# Designing a minibinder for an FCP1 homology domain

The target is an FCP1 homology domain-containing protein from Gammaproteobacteria.

Target sequence: MTSPPIRALALDLEGTLIADATSRVPRPGLARFLRSVRQRFPRIVTFTSVSEERFRDVANQLVAEAKAPPWLAHLEHLKPQGTKDLSLIPGVHWQEALLVDDCEAYVHPGQASQWIEIRQFAYPYPADDLELERILRDLRVRSPL

Starting binder: MRKELTPKEKEFLRKLAQELPKLSIKLHELFVKRVKEWQRNGYSESFGEFIKAVEKAIKEAEK

Co-folded model of the target and the binder:
């Protein structure tokens, strides 16, 4: 009857937390969002087609510019093999994970219930974008105490 | 101003994306890139025009 507790949060990178790995423009509210989800979920994974090396380089730059918490560069990294299969997160069942992603094309067969859709962040980088705040509210609903 | 696809259009894209890795993971990656570009430009092509272009690209990639 009740959903299993959520033990892992999978986060897309491009279009979700930043615009893209080349521009590295952070979404409004990124640092606050990261600190908030860190306090709520025992496990946070970046799930992105961006390579691990490039992800770490992006994260290090954001940290050096004081736009993200220092621990961002040390998050577990997963690269999809096609759709983003949440069963690939070690140590959790896919029903215990949520995916925040801007693109429907990454939703894995049978796992749409675990997808939290976010609007793509892209040029012209609207400063009044509030999607990360909305996602925090959705995450609280999906993972109540 | 058009900012979003209909629920049926979204479902079609999702189903297509779920079948593509069975053919080629690289084809799926290109499809994702193309969908995101289309989203960024405000869906400048009609849904039908976009799907026709994608289906043609898929057929060419299968052979």
């Amino acid at each position: 009857m009740t959903s299993p507790p959520i033990r892992a949060l999978a986060l897309d990178l491009e279009g979700t937390l930043i615009a893209d790995a080349t521009s590295r423009v952070p979404r409004p509210g990124l640092a606050r969002f990261l600190r908030s989800v860190r306090q709520r979920f025992p496990r946070i994974v970046t799930f992105t087609s961006v390579s691990e090396e490039r992800f770490r380089d992006v994260a290090n730059q954001l940290v050096a510019e004081a736009k993200a918490p220092p621990w961002l560069a040390h998050l577990e990294h997963l690269k999809p093999q096609g759709t983003k299969d949440l069963s690939l997160i070690p140590g959790v069942h896919w029903q215990e994970a949520l995916l925040v992603d801007d693109c429907e094309a990454y939703v894995h067969p049978g796992q749409a219930s675990q997808w939290i859709e976010i609007r793509q962040f892209a040029y012209p980088y609207p400063a009044d974008d509030l999607e990360l705040e909305r996602i925090l509210r959705d995450l609280r609903v999906r993972s109540p105490l | 101003m058009r900012k979003e696809l209909t629920p049926k259009e979204k479902e079609f894209l999702r189903k297509l994306a779920q079948e593509l890795p069975k053919l080629s993971i690289k084809l799926h990656e290109l499809f994702v890139k193309r969908v995101k570009e289309w989203q960024r430009n405000g869906y400048s092509e009609s849904f039908g025009e976009f799907i026709k272009a994608v289906e043609k690209a898929i057929k060419e990639a299968e052979k």

Every structure and change in binding described here is a computer prediction, with no laboratory measurement behind it.

## The second helix and its surroundings

What does Glu29→Phe do in the binder's second helix, where the glutamate makes no lasting contact with the target?

Result: Predicted affinity falls sharply. Phe29 only grazes the target's Tyr106, probably too little contact to repay swapping a soluble side chain for an oily one.

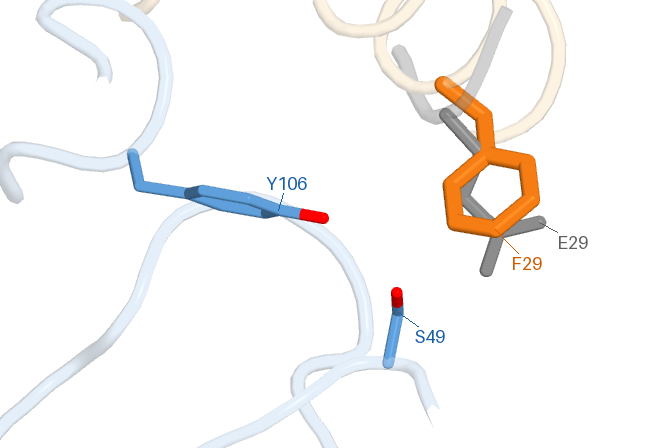
Glu29→Phe near the target's Ser49 and Tyr106, with the old side chain gray, the new one orange and target residues blue. Each close-up shows one of several predicted models, with close polar atoms joined by dashes; the description keeps to bonds found in a majority of the models.

Further along this helix, Gln39 hydrogen-bonds to the target's Gln120. How does Gln39→Leu fare?

Result: It is predicted to be very damaging, and the binder has no reliable placement. Leucine's side chain cannot hydrogen-bond, which likely suits this polar patch poorly.

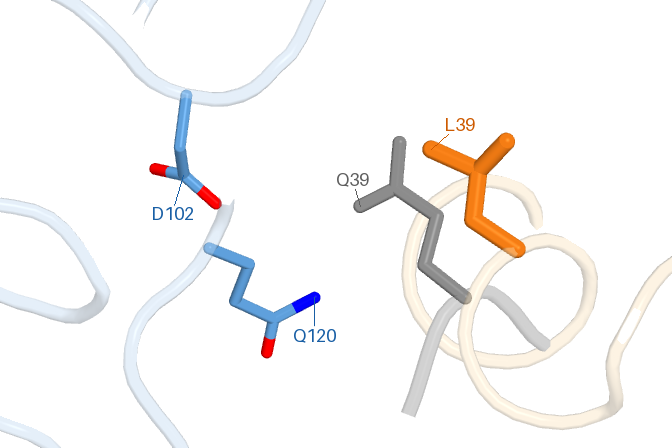
Gln39→Leu, superimposed, with the target's Asp102 and Gln120.

Pro21, in the first helix, rests against the target's Gly82. What happens with Pro21→Lys?

Result: The design is a far poorer predicted binder, with no trustworthy docking position. Proline's rigid ring may both shape the helix end and fit against the target's loop.

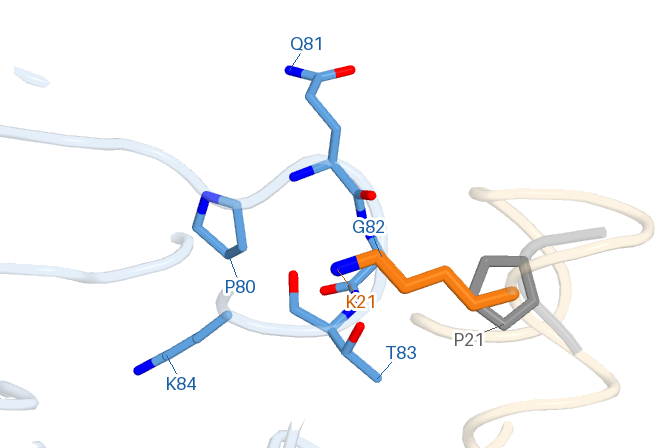
Pro21→Lys, superimposed, with the target's loop from Pro80 to Lys84.

Lys36, in the second helix, forms a salt bridge with the target's Asp102, hydrogen-bonds to its Glu14 backbone and Gln120, and touches Cys103 and Gln120. What about Lys36→Glu?

Result: The mutation is predicted to destabilize the complex severely. The binder shifts, bringing Glu36 to the target's Ser51 and Arg54. Repulsion from Asp102 plausibly drives it away.

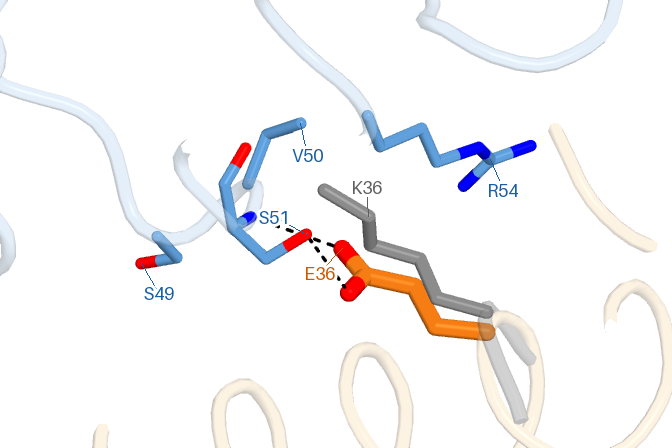
Lys36→Glu, superimposed, with the target's Ser49, Val50, Ser51 and Arg54.

## Around the target's Asp102 to Pro109

Gln18, in the first helix, hydrogen-bonds to the backbone of the target's Val107 and touches Pro109. What follows from Gln18→Tyr?

Result: Predicted affinity falls. Tyr18 lies against the target's His108 and Pro109, but that packing apparently cannot replace the lost hydrogen bond.

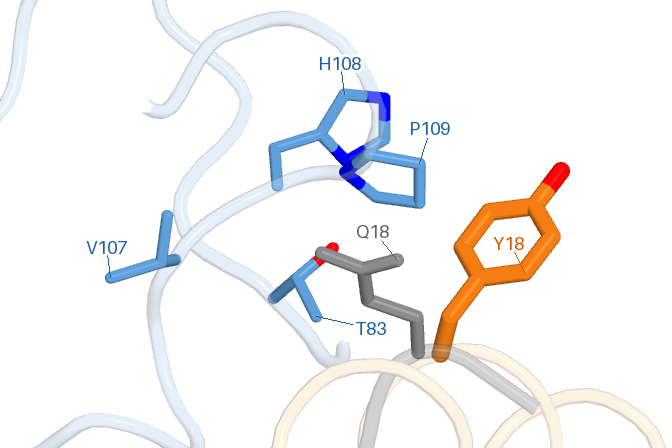
Gln18→Tyr with the target's Val107, His108 and Pro109.

Back at Gln39, with its hydrogen bond to the target's Gln120, what does Gln39→Lys do?

Result: It is predicted to stabilize the complex, and this design becomes the baseline. Lys39 hydrogen-bonds to the backbone of the target's Asp102 and takes over the salt bridge to Glu104 from the binder's Arg14. The first helix also gains packing against the target's His108, Trp115 and Glu117. A long, positive side chain seems well matched to this acidic patch.

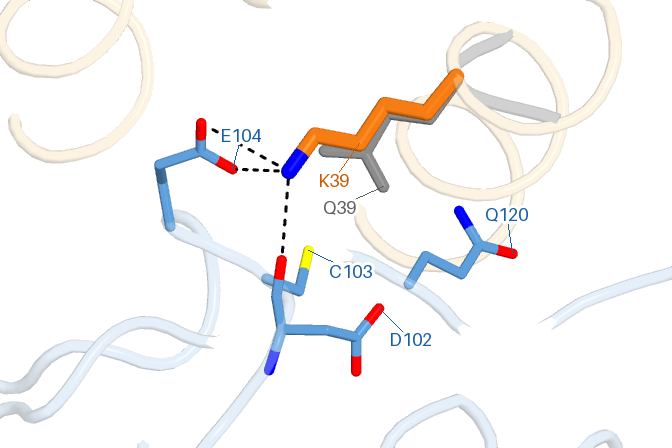
Gln39→Lys with the target's Asp102, Glu104 and Gln120.

## Where the helices meet the target

Ile25, early in the second helix, leans on the target's Gln81. How does Ile25→Pro compare with the baseline?

Result: It is a poorer predicted binder. Pro25 hardly reaches Gln81, and the binder's Gln18 loses its hydrogen bond. Proline offers less reach and may distort the helix.

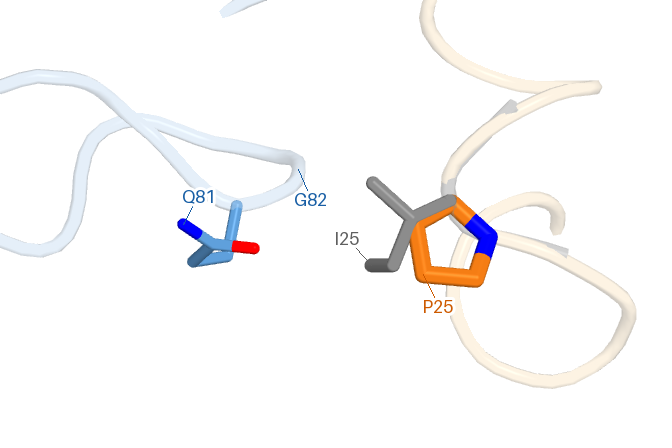
Ile25→Pro with the target's Gln81 and Gly82.

One turn along, His28 touches the target's Gly82, Thr83 and Tyr106 and hydrogen-bonds to the Ala105 backbone. What does His28→Phe change?

Result: The swap is predicted to be damaging. Phe28 keeps the packing but not the hydrogen bond, and the first helix loses contacts too. Histidine's polar ring nitrogen probably helps seat the binder.

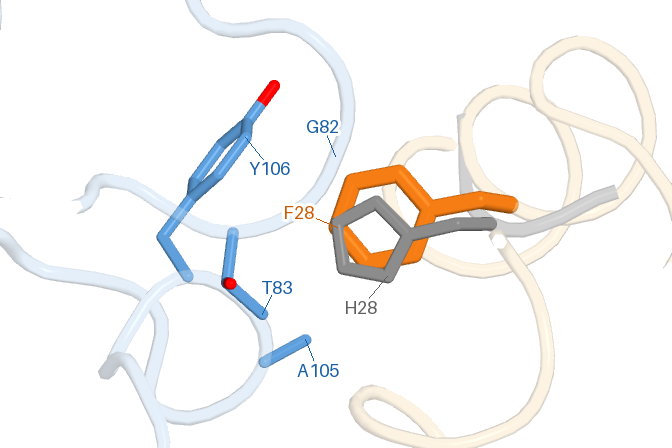
His28→Phe with the target's Gly82, Thr83, Ala105 and Tyr106.

Glu29 still has no steady partner on the target. What does Glu29→Phe do with Lys39 present?

Result: Predicted affinity drops. Phe29 now reaches the target's Pro80, Gln81 and Tyr106, but the binder's Arg14 and Gln18 lose contacts. In neither background does the ring seem to add enough to justify it.

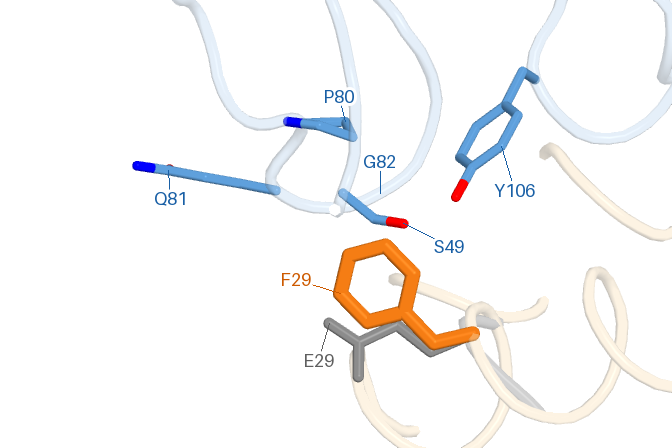
Glu29→Phe with the target's Pro80, Gln81 and Tyr106.

Nearby, Phe31 sits against the target's Ala105. What is the effect of Phe31→Leu?

Result: It is predicted to destabilize the complex. Leu31 still touches Ala105, but the binder's Val32 no longer does, and Gln18 loses its hydrogen bond. The larger ring may help hold both helices in position.

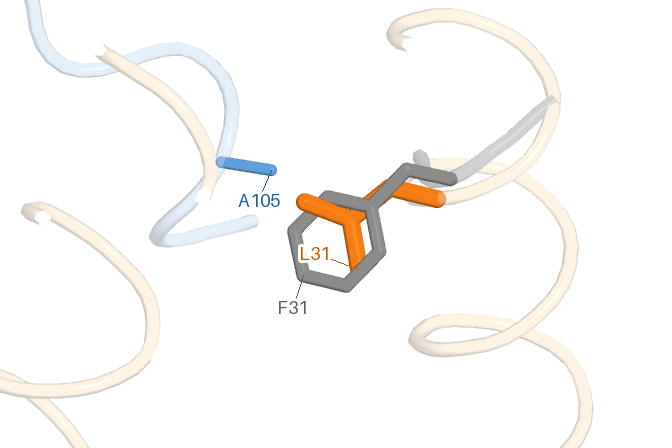
Phe31→Leu with the target's Ala105.

## The N-terminal loop and the helical face

Glu4, in the binder's opening loop, forms a salt bridge with the target's Arg119. What happens with Glu4→Arg?

Result: The mutation is predicted to be tolerated, and the baseline stays. Arg4 puts a like charge beside Arg119 at no clear cost, suggesting the salt bridge contributes little.

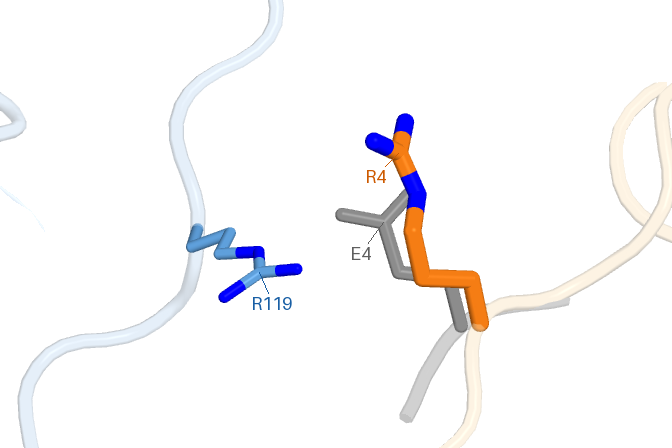
Glu4→Arg with the target's Arg119.

In the second helix, Val32 nestles against the target's Ala105 and Tyr106. How does Val32→Leu fare?

Result: Predicted affinity falls steeply. The binder docks differently, with Leu32 against the target's Asp20 and Thr22. The original site may have no room for a longer side chain.

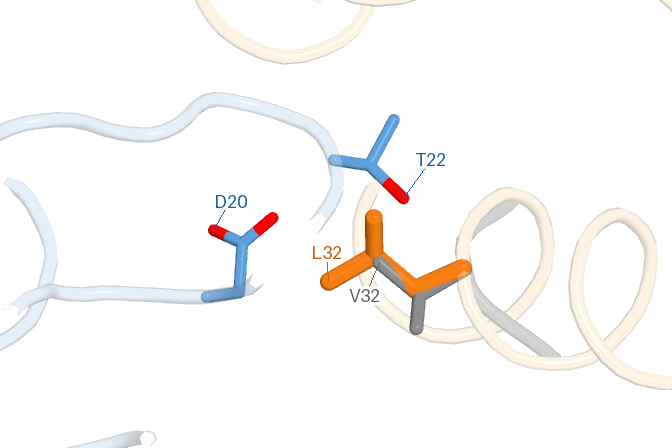
Val32→Leu, superimposed, with the target's Asp20 and Thr22.

Returning to Glu4 and its salt bridge with the target's Arg119, what does Glu4→Trp do?

Result: Predicted affinity is about unchanged, so Glu4 is kept. Trp4 lies against the target's Glu117 and Arg119. With acidic, basic and aromatic residues performing alike, this position looks permissive.

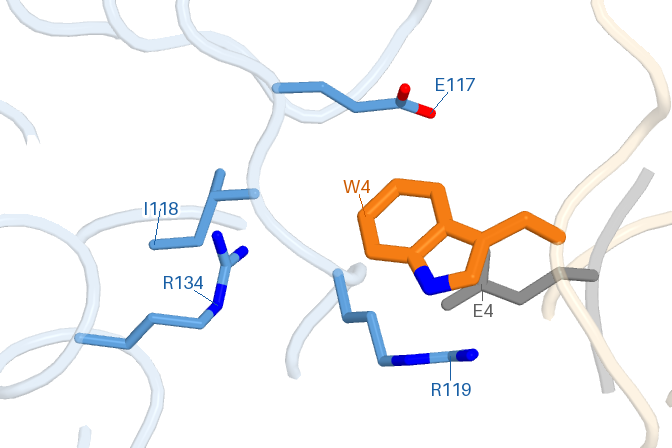
Glu4→Trp with the target's Glu117, Ile118, Arg119 and Arg134.

In the baseline, Gln18 hydrogen-bonds to the target's Val107 backbone and touches His108 and Pro109. What about Gln18→Ile?

Result: The design is a much poorer predicted binder. Ile18 keeps only the Pro109 contact, and the binder's Lys10, Arg14 and Val32 lose packing. As with tyrosine, the missing hydrogen bond is a likely cause.

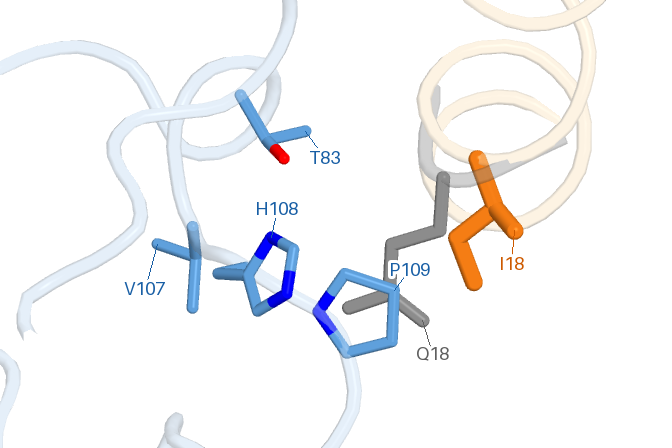
Gln18→Ile with the target's Val107, His108 and Pro109.

## The interface edges and the first helix

Arg40, in the second helix, hydrogen-bonds to the target's Gln120 and touches Ala122. What does Arg40→His bring?

Result: It is predicted to destabilize the complex greatly. The binder settles elsewhere, and His40 finds no consistent partner. Histidine may be too short to stand in for arginine.

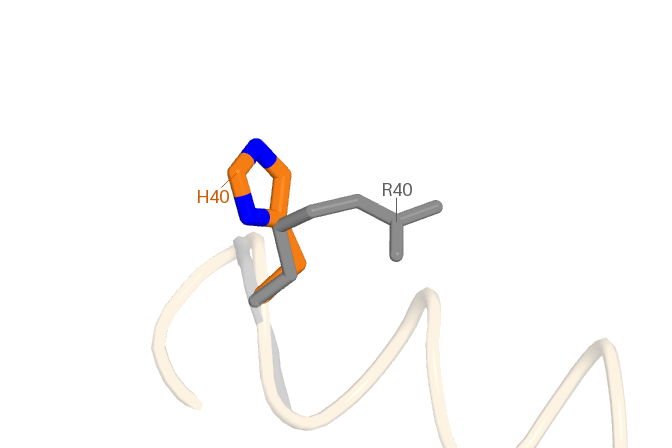
Arg40→His, with the two designs superimposed.

Lys3, in the opening loop, has no regular contact with the target. How does Lys3→Glu turn out?

Result: It is predicted to be highly damaging, leaving the binder's position uncertain. The contacts do not explain this, though extra negative charge may be unwelcome near an acidic site.

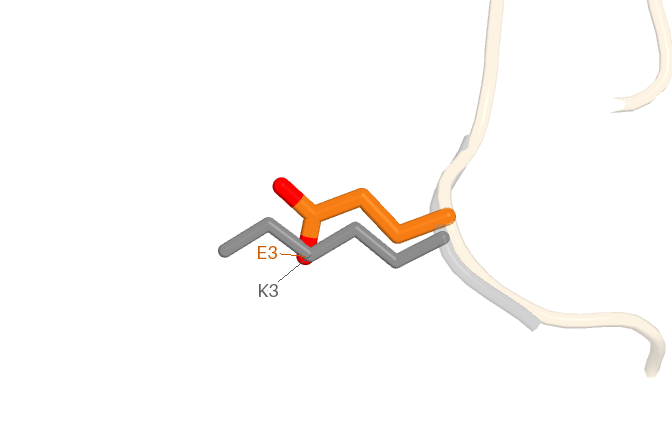
Lys3→Glu, with the two designs superimposed.

Ala17, in the first helix, touches the target's Ala105. What does Ala17→Gly do?

Result: Predicted affinity rises, and the mutation joins the baseline. Gly17 only brushes the target's Thr83 and Ala105, while the binder's His28 and Val32 lose some packing. The contacts give no clear reason for the gain; removing the methyl group may let the helix settle more comfortably.

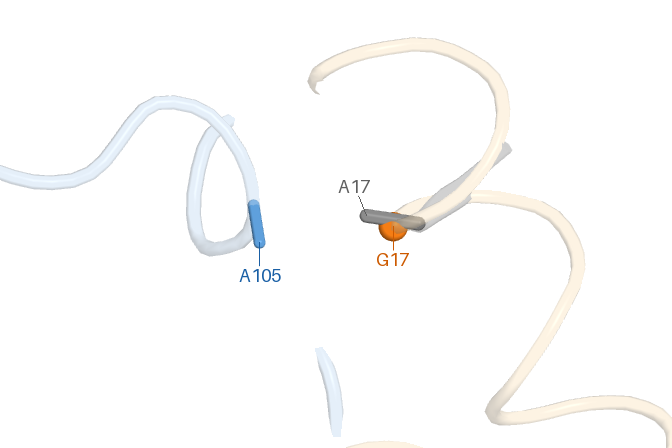
Ala17→Gly with the target's Ala105.

## What this target wants

The best design carries Gln39→Lys and Ala17→Gly. It is a far better predicted binder than the start, with a confidently modelled interface.

Final binder: MRKELTPKEKEFLRKLGQELPKLSIKLHELFVKRVKEWKRNGYSESFGEFIKAVEKAIKEAEK

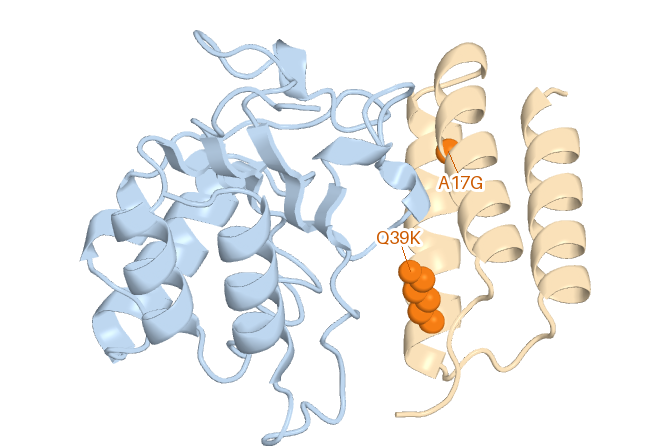
The final complex, with the target pale blue, the binder pale orange and the mutated positions marked by orange spheres.

The predictions favor positive charge facing the target's acidic Asp102 and Glu104, supplied by the binder's Lys36 and Lys39, with a long arginine beside them at position 40. They also favor side chains that hydrogen-bond to the target's backbone: Gln18 to Val107, and His28 to Ala105.

Around the target's Ala105 and Tyr106, size appears to matter. The preferred binder residues are a large aromatic at 31, a compact valine at 32 and glycine at 17. Pro21 and Ile25 are worth keeping against the target's Gly82 and Gln81, while binder position 4 accepts varied chemistry.

The predictions argue against glutamate at binder positions 3 and 36, proline at 25 and phenylalanine at 29, and against trading the hydrogen bonds at 18, 28 or 39 for hydrophobic bulk.